# Shaping a minibinder for the helical face of a DUF86 protein

The surface to be covered is mostly helical, a mix of hydrophobic and charged side chains on a DUF86 domain-containing protein from Gammaproteobacteria. Against it we compare a series of variants of a 66-residue minibinder.

Target sequence: MRDLNWENALYDHQHSMIKRLDSFRKQTKNGEYSRDEIMVIEHSFQLLVASMLDLAKYVLKHHYQTEVQARKDVLEALISHKDVTFEQAEQIKYLIQLRDSILHDYLEENFDNLAEAMTLKRYSLVEVLTKEWVSRLTNLEK

Starting binder: MSKIERMIIDDLEEEKKFIEFDDEIDEEDLDDIEIFLNRLKKRFPDSPAIQKVVDETLEAIKKKKQ

The predicted pose of the binder on its target:
Amino acid sequence: MRDLNWENALYDHQHSMIKRLDSFRKQTKNGEYSRDEIMVIEHSFQLLVASMLDLAKYVLKHHYQTEVQARKDVLEALISHKDVTFEQAEQIKYLIQLRDSILHDYLEENFDNLAEAMTLKRYSLVEVLTKEWVSRLTNLEK
Amino acid sequence: MSKIERMIIDDLEEEKKFIEFDDEIDEEDLDDIEIFLNRLKKRFPDSPAIQKVVDETLEAIKKKKQ
Repeated sequence: MRDLNWENALYDHQHSMIKRLDSFRKQTKNGEYSRDEIMVIEHSFQLLVASMLDLAKYVLKHHYQTEVQARKDVLEALISHKDVTFEQAEQIKYLIQLRDSILHDYLEENFDNLAEAMTLKRYSLVEVLTKEWVSRLTNLEK
Repeated sequence: MSKIERMIIDDLEEEKKFIEFDDEIDEEDLDDIEIFLNRLKKRFPDSPAIQKVVDETLEAIKKKKQ
């Protein structure tokens, strides 16, 4: 029961967020961002990671026939199906932890970790995973 | 309207659409989004456009939780 409208909306959403983060990364001087830019970067980054988890749940359901109840269980399910490598799993864990930090610890804000993720393009992992997951979903269609 | 405000509004319009389409989004994710939306509302008190899109997105979350 794939929903191609949902899939295409998610891909467009991810593309927009990655393009936005790339634009800020390329325009920055010395990895420094204004306070307003930080808000946009935080918002776009957390949306991108959320979309990654949503697509992973969708792949688990439609490719691996695995229903995952909580988003915290998504990564373990991916690992158990060997969908991701150990290194990818560690990188996904890092992205999830950084998103949680943005959402829950902002009152003592330390932007340094997100600024590092911007400089190192750690968010680009989502684009890599999405391409692999699209391939898996497309093969299921055939 | 500033360039930053326009970017935030564009992001929120995309988020609202995604919330409306996403059958896999759970209540914990919606709660996290609400936290960030309230931060945006507080950060831009003098932007009617941001206030409007934030309120629309919060309403979409409320409908999704039904």

Every structure here is computed, and every gain, loss or tie is an estimate rather than a measurement. Each mutant is built on the best design so far and compared with it, beginning with a starting binder that cannot be placed reliably on the target.

## 1. What does I25N do in a binder loop?

I25N is predicted to leave binding about the same. Trading a hydrophobic side chain for a small amide gives an Asn25 that makes no lasting contact with the target. The starting design stays.

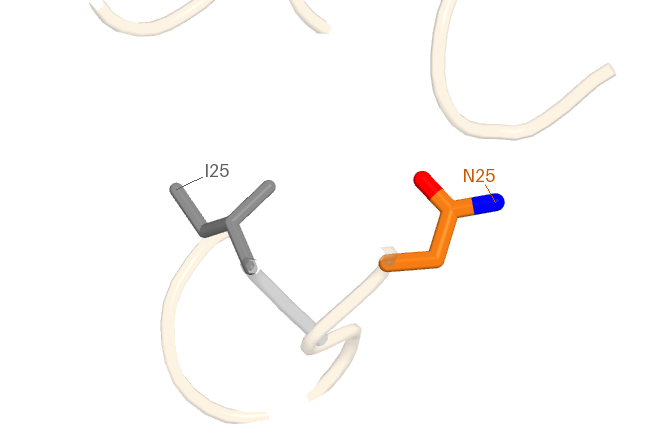
I25N, with the old binder laid onto the new pose, the old side chain gray and the new one orange; target residues, blue in the close-ups, are too distant to appear here. The close-ups each come from a single predicted structure, whose polar contacts are dashed; the discussion ignores those that don't recur across predictions.

## 2. How does D26E+F44Y fare?

D26E+F44Y ties with the start in silico and is set aside. Both loop mutations are conservative, one lengthening an acid and the other adding a hydroxyl to a ring. The binder's placement remains uncertain.

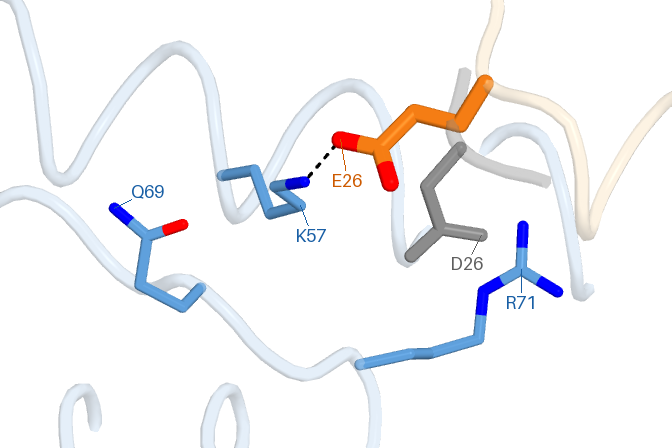
D26E with the target's Lys57, Gln69 and Arg71.

## 3. Does I4V matter in the first helix?

I4V makes little difference to predicted binding and is not kept. Valine is one carbon smaller than isoleucine, and neither version docks reliably enough for contacts to be compared.

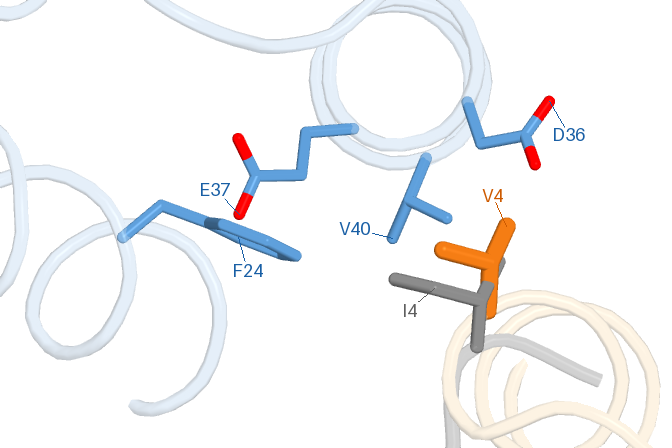
I4V with the target's Phe24, Asp36, Glu37 and Val40.

## 4. What comes of E28W in the second helix?

E28W is predicted to bind about as well as the start, which stays in place. Tryptophan offers a broad surface for burial, but the binder's Trp28 finds no consistent partner on the target.

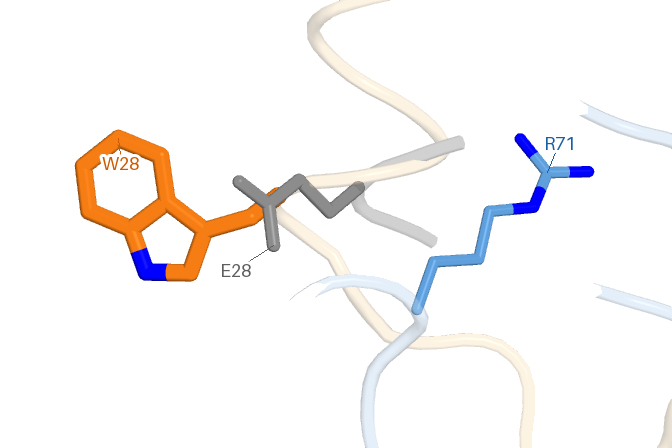
E28W with the target's Arg71.

## 5. What does D26E do alone?

D26E is neutral in silico, as it is alongside F44Y. The loop keeps its charge and gains a little reach, with still no clear binding mode. The mutation is left behind.

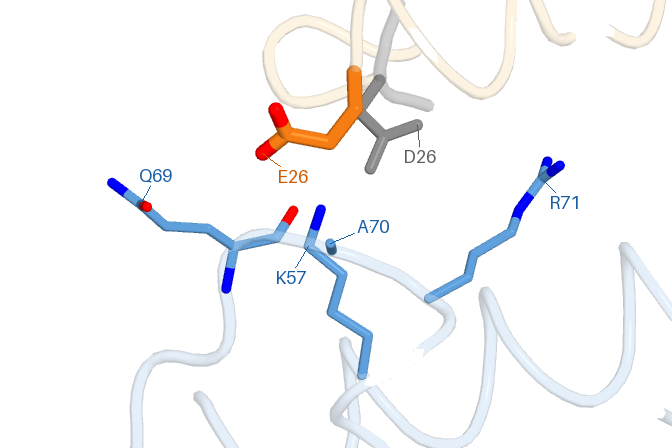
D26E with the target's Lys57, Gln69, Ala70 and Arg71.

## 6. Does F18I+D22K shift the balance?

F18I+D22K leaves predicted binding roughly unchanged and is dropped. It removes a ring from the first helix and reverses a loop charge. With neither binder placed reliably, the tie says little about what these positions need in a formed interface.

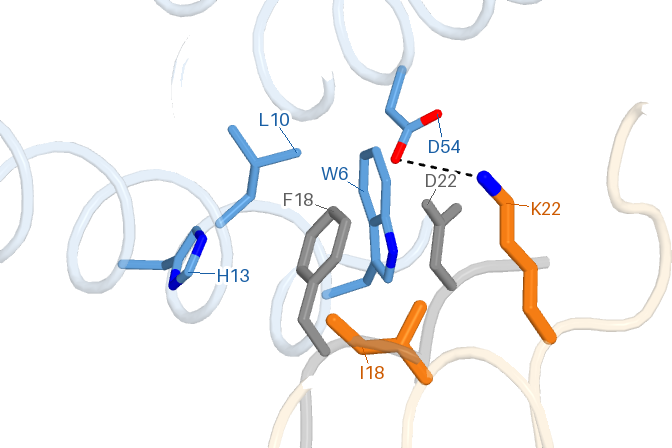
F18I+D22K with the target's Trp6, Leu10, His13 and Asp54.

## 7. Where does L12N+F44Y land?

L12N+F44Y is predicted to weaken binding, so the start stands. There are no trustworthy contacts to explain this. Asparagine suits a helix less well than leucine, so L12N may unsettle the first helix, but it is not tested alone.

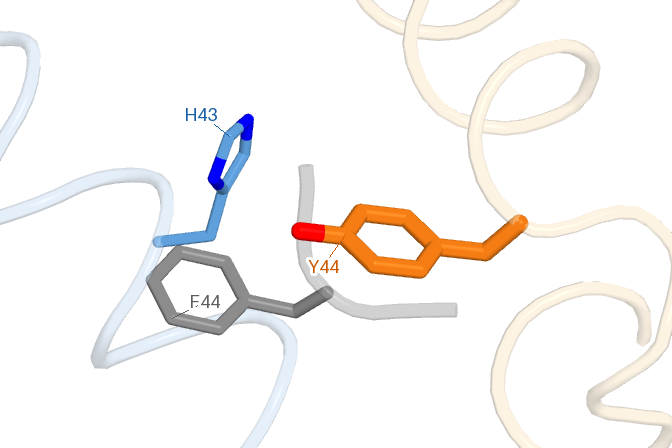
F44Y with the target's His43, the old binder laid onto the new pose.

## 8. What about F44L?

F44L performs on a par with the start in silico. The binder's Leu44 rests against the target's Met39, a reasonable hydrophobic pairing that brings no clear advantage. Phe44 is retained.

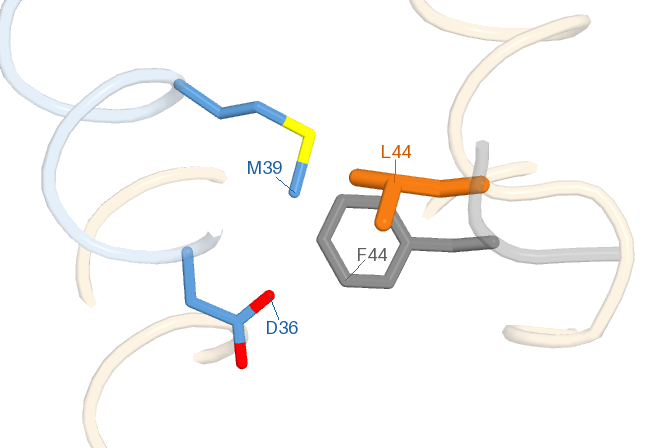
F44L with the target's Asp36 and Met39.

## 9. How does the first helix take D11F?

D11F is predicted to strengthen binding greatly and becomes the best design so far. Where the binder previously had no dependable placement, Phe11 now nestles among the target's Met17, Arg20, His43, Ser44 and Leu47. A ring can bury itself against methionine, leucine and the carbon stem of arginine, whereas aspartate would probably pay heavily to shed its water there.

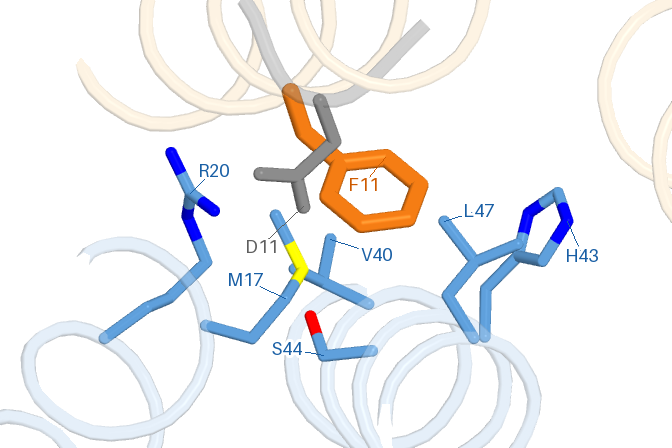
D11F with the target's Met17, Arg20, Val40, His43, Ser44 and Leu47.

## 10. What happens with F21N+L37I?

F21N+L37I is predicted to bind far more weakly and is discarded. In the binder's first helix, Phe21 lies against the target's Trp6 and Ala9, contacts that Asn21 loses. In the second helix, residue 37 only grazes the target's His43 either way.

The missing ring is the likelier cause, though the mutations are not separated. Contacts also shift elsewhere, with the target's Arg99 switching its salt bridge from binder Asp29 to Asp32.

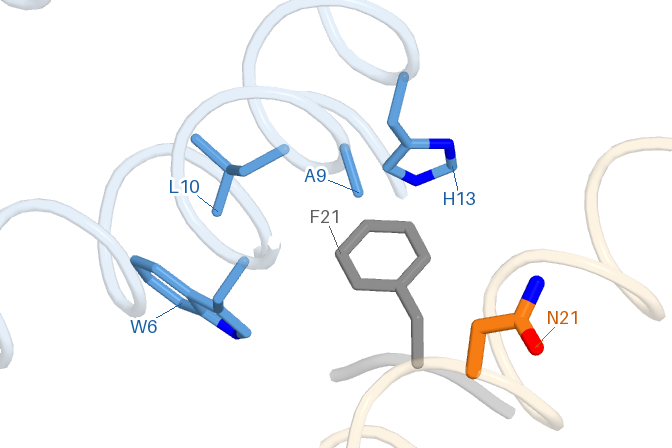
F21N with the target's Trp6, Ala9, Leu10 and His13.

## 11. What does D29W change in the second helix?

D29W underperforms in silico and is not kept. The binder's Asp29 touches the target's Ala50 and forms salt bridges with Arg71 and Arg99. Tryptophan lies against all three and also reaches the target's Val49 and Leu53, but cannot pair with a charge. Its bulk may be a poor fit beside these arginines, even with binder Asp32 taking over the bridge to Arg99.

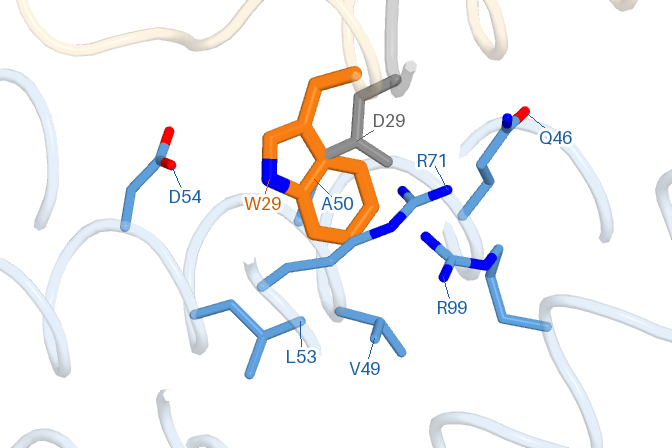
D29W with target residues including Val49, Ala50, Leu53, Arg71 and Arg99.

## 12. How does D22N+D29G compare?

D22N+D29G is predicted to bind more tightly, and both mutations carry forward. The binder's loop residue Asp22 hydrogen-bonds to the target's Trp6 but sits near another acid, the target's Asp54. Neutral Asn22 hydrogen-bonds to both.

Gly29, meanwhile, gives up two salt bridges and only brushes the target's Arg71. Relief of repulsion at position 22 plausibly outweighs that loss, although the result belongs to the pair.

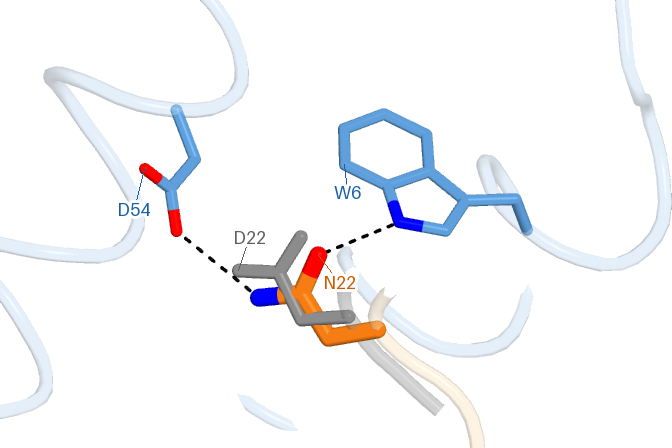
D22N with the target's Trp6 and Asp54.

## 13. What is the effect of F11I+E24D?

F11I+E24D is predicted to weaken binding, and neither mutation stays. Of the target residues around Phe11, Ile11 keeps only Arg20. In the binder's loop, Glu24 lies along the target's Trp6, Asp54 and Tyr58, makes a backbone hydrogen bond to Lys57 and pairs with Lys61, while Asp24 scarcely reaches Trp6. Both smaller side chains seem to fall short of their partners, so either could contribute.

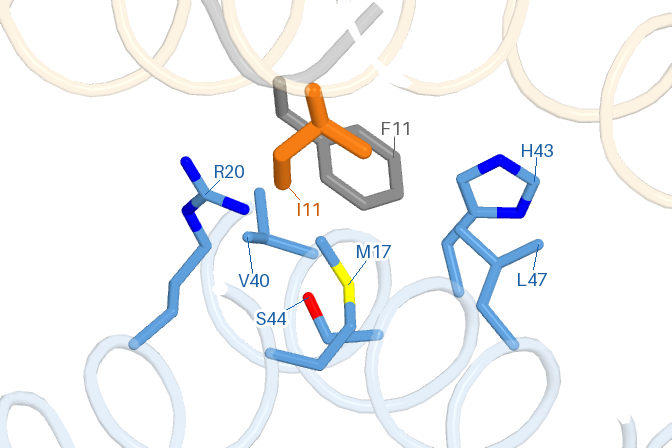
F11I with the target's Met17, Arg20, Val40, His43, Ser44 and Leu47.

## 14. How does F18Q play out?

F18Q underperforms by a wide margin in silico, so Phe18 remains. This first-helix ring sits against the target's Leu10 and His13. Glutamine keeps His13 and adds a hydrogen bond to the backbone of the target's Ala9, but loses Leu10. The new bond apparently cannot repay the lost hydrophobic burial. The earlier tie for F18I+D22K comes from a binder with no settled interface to lose.

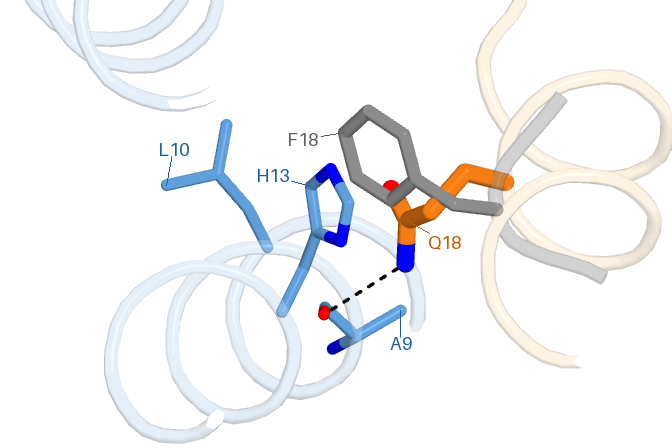
F18Q with the target's Ala9, Leu10 and His13.

## 15. What follows from L40Y in the second helix?

L40Y outperforms the best design so far in silico and takes its place. Leu40 contacts the target's Met39. Tyr40 keeps that contact and also meets the target's His43, with both packing and a hydrogen bond. A ring with a polar tip seems well suited to this mixed patch, even though binder Asn22 and Glu24 lose their contacts with the target's Asp54.

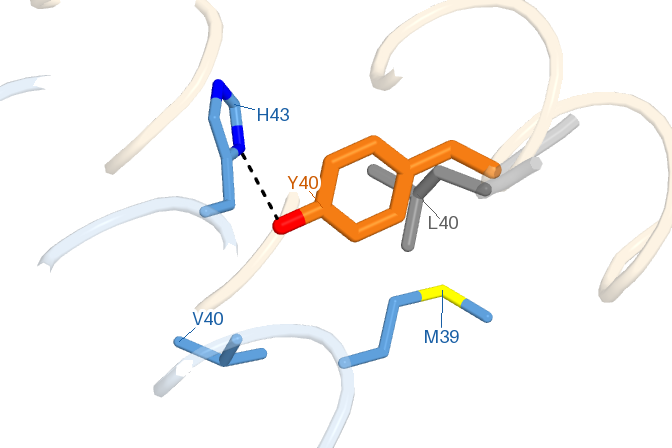
L40Y with the target's Met39, Val40 and His43.

## 16. How does the interface respond to E14I?

E14I is predicted to weaken binding sharply and is dropped. From the binder's first helix, Glu14 hydrogen-bonds to the target's Ser16 and forms a salt bridge with Arg20. Isoleucine can do neither and only skims them, which suggests that this spot calls for a polar partner.

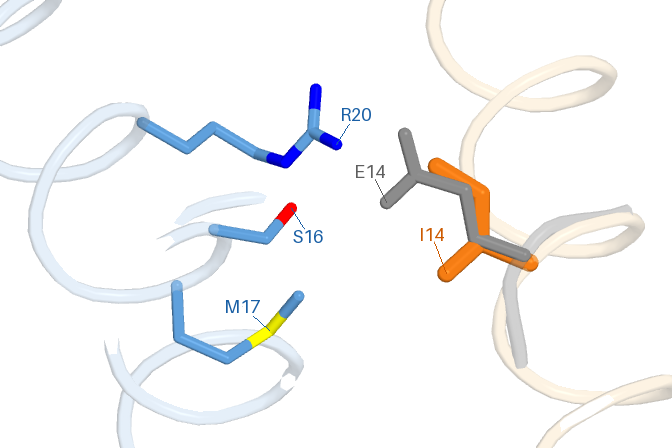
E14I with the target's Ser16, Met17 and Arg20.

## 17. What does E15D+G29D do across the two helices?

E15D+G29D is predicted to strengthen binding, and both mutations are kept. The binder's Glu15 touches the target's Leu47 and can hydrogen-bond to His43. The shorter Asp15 keeps Leu47 and instead forms a salt bridge with Arg20.

Where glycine offered almost nothing, the restored Asp29 again meets the target's Ala50 and bridges Arg71 and Arg99. Together these charge pairs appear to outweigh the nearness of Asp29 to the target's Asp54 and some lost packing around binder Phe11. Neither mutation can be credited alone.

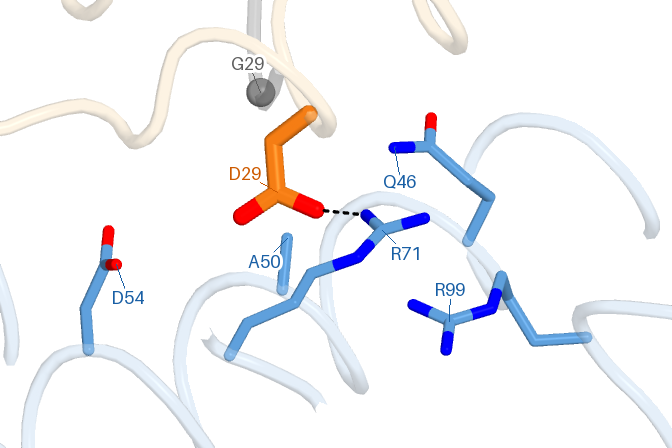
G29D with the target's Gln46, Ala50, Asp54, Arg71 and Arg99.

## 18. What does F44N do in its loop?

F44N is predicted to bind much more weakly and is not adopted. Phe44 leans on the target's Asp36, while Asn44 holds no lasting contact. Binder Phe21, Asp32 and Phe36 also lose packing against the target's Trp6, Gln46 and Glu42, respectively. A bulky hydrophobic residue here may help seat the whole binder, which would also fit the earlier tie for leucine.

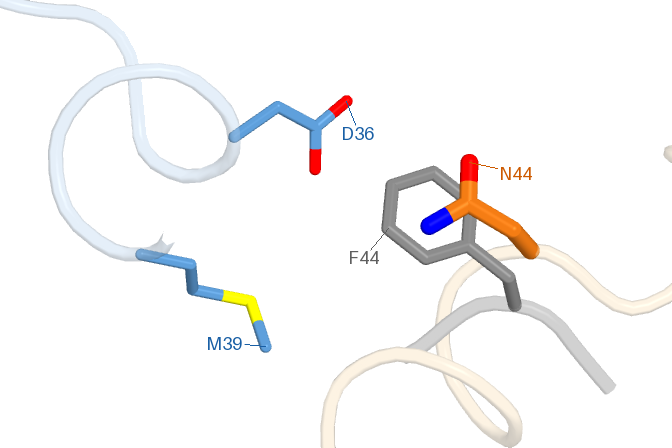
F44N with the target's Asp36 and Met39.

## What does this target want from a binder?

The best design overall is mutant 17, which carries D11F+E15D+D22N+L40Y, with position 29 back at its original aspartate. It is predicted to bind far more tightly than the start, through a confidently modelled interface.

Final binder: MSKIERMIIDFLEEDKKFIEFNDEIDEEDLDDIEIFLNRYKKRFPDSPAIQKVVDETLEAIKKKKQ

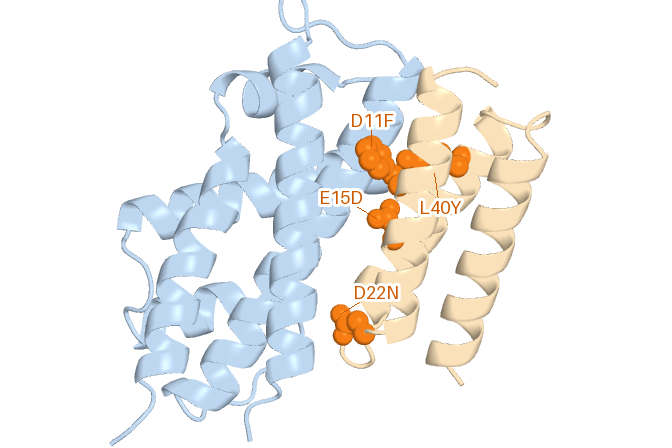
The final complex, with the target pale blue, the binder pale orange and side chains that differ from the start as orange spheres.

The predictions favor a row of aromatic side chains on the binder's first helix: Phe11 against the target's Arg20 and Val40, Phe18 against Ala9, Leu10 and His13, and Phe21 against Trp6 and Ala9. Further along, they favor Tyr40 against the target's Met39 and His43, and a bulky hydrophobic residue at position 44. Binder Phe36 also packs broadly, though no mutant tests it.

Acids are favored where they face the target's arginines: binder Glu14 and Asp15 at Arg20, and Asp29 at Arg71 and Arg99. Near the target's Trp6 and acidic Asp54, neutral Asn22 appears preferable to aspartate. The preferences for Asp15 and Asn22 rest on paired mutations and are less certain.

The predictions argue against polar amides at binder positions 18, 21 and 44, against isoleucine at 14 or tryptophan at 29, and against shrinking 11 and 24 together. They favor placing rings where they can be buried, while keeping the acids that pair with the target's positive charges.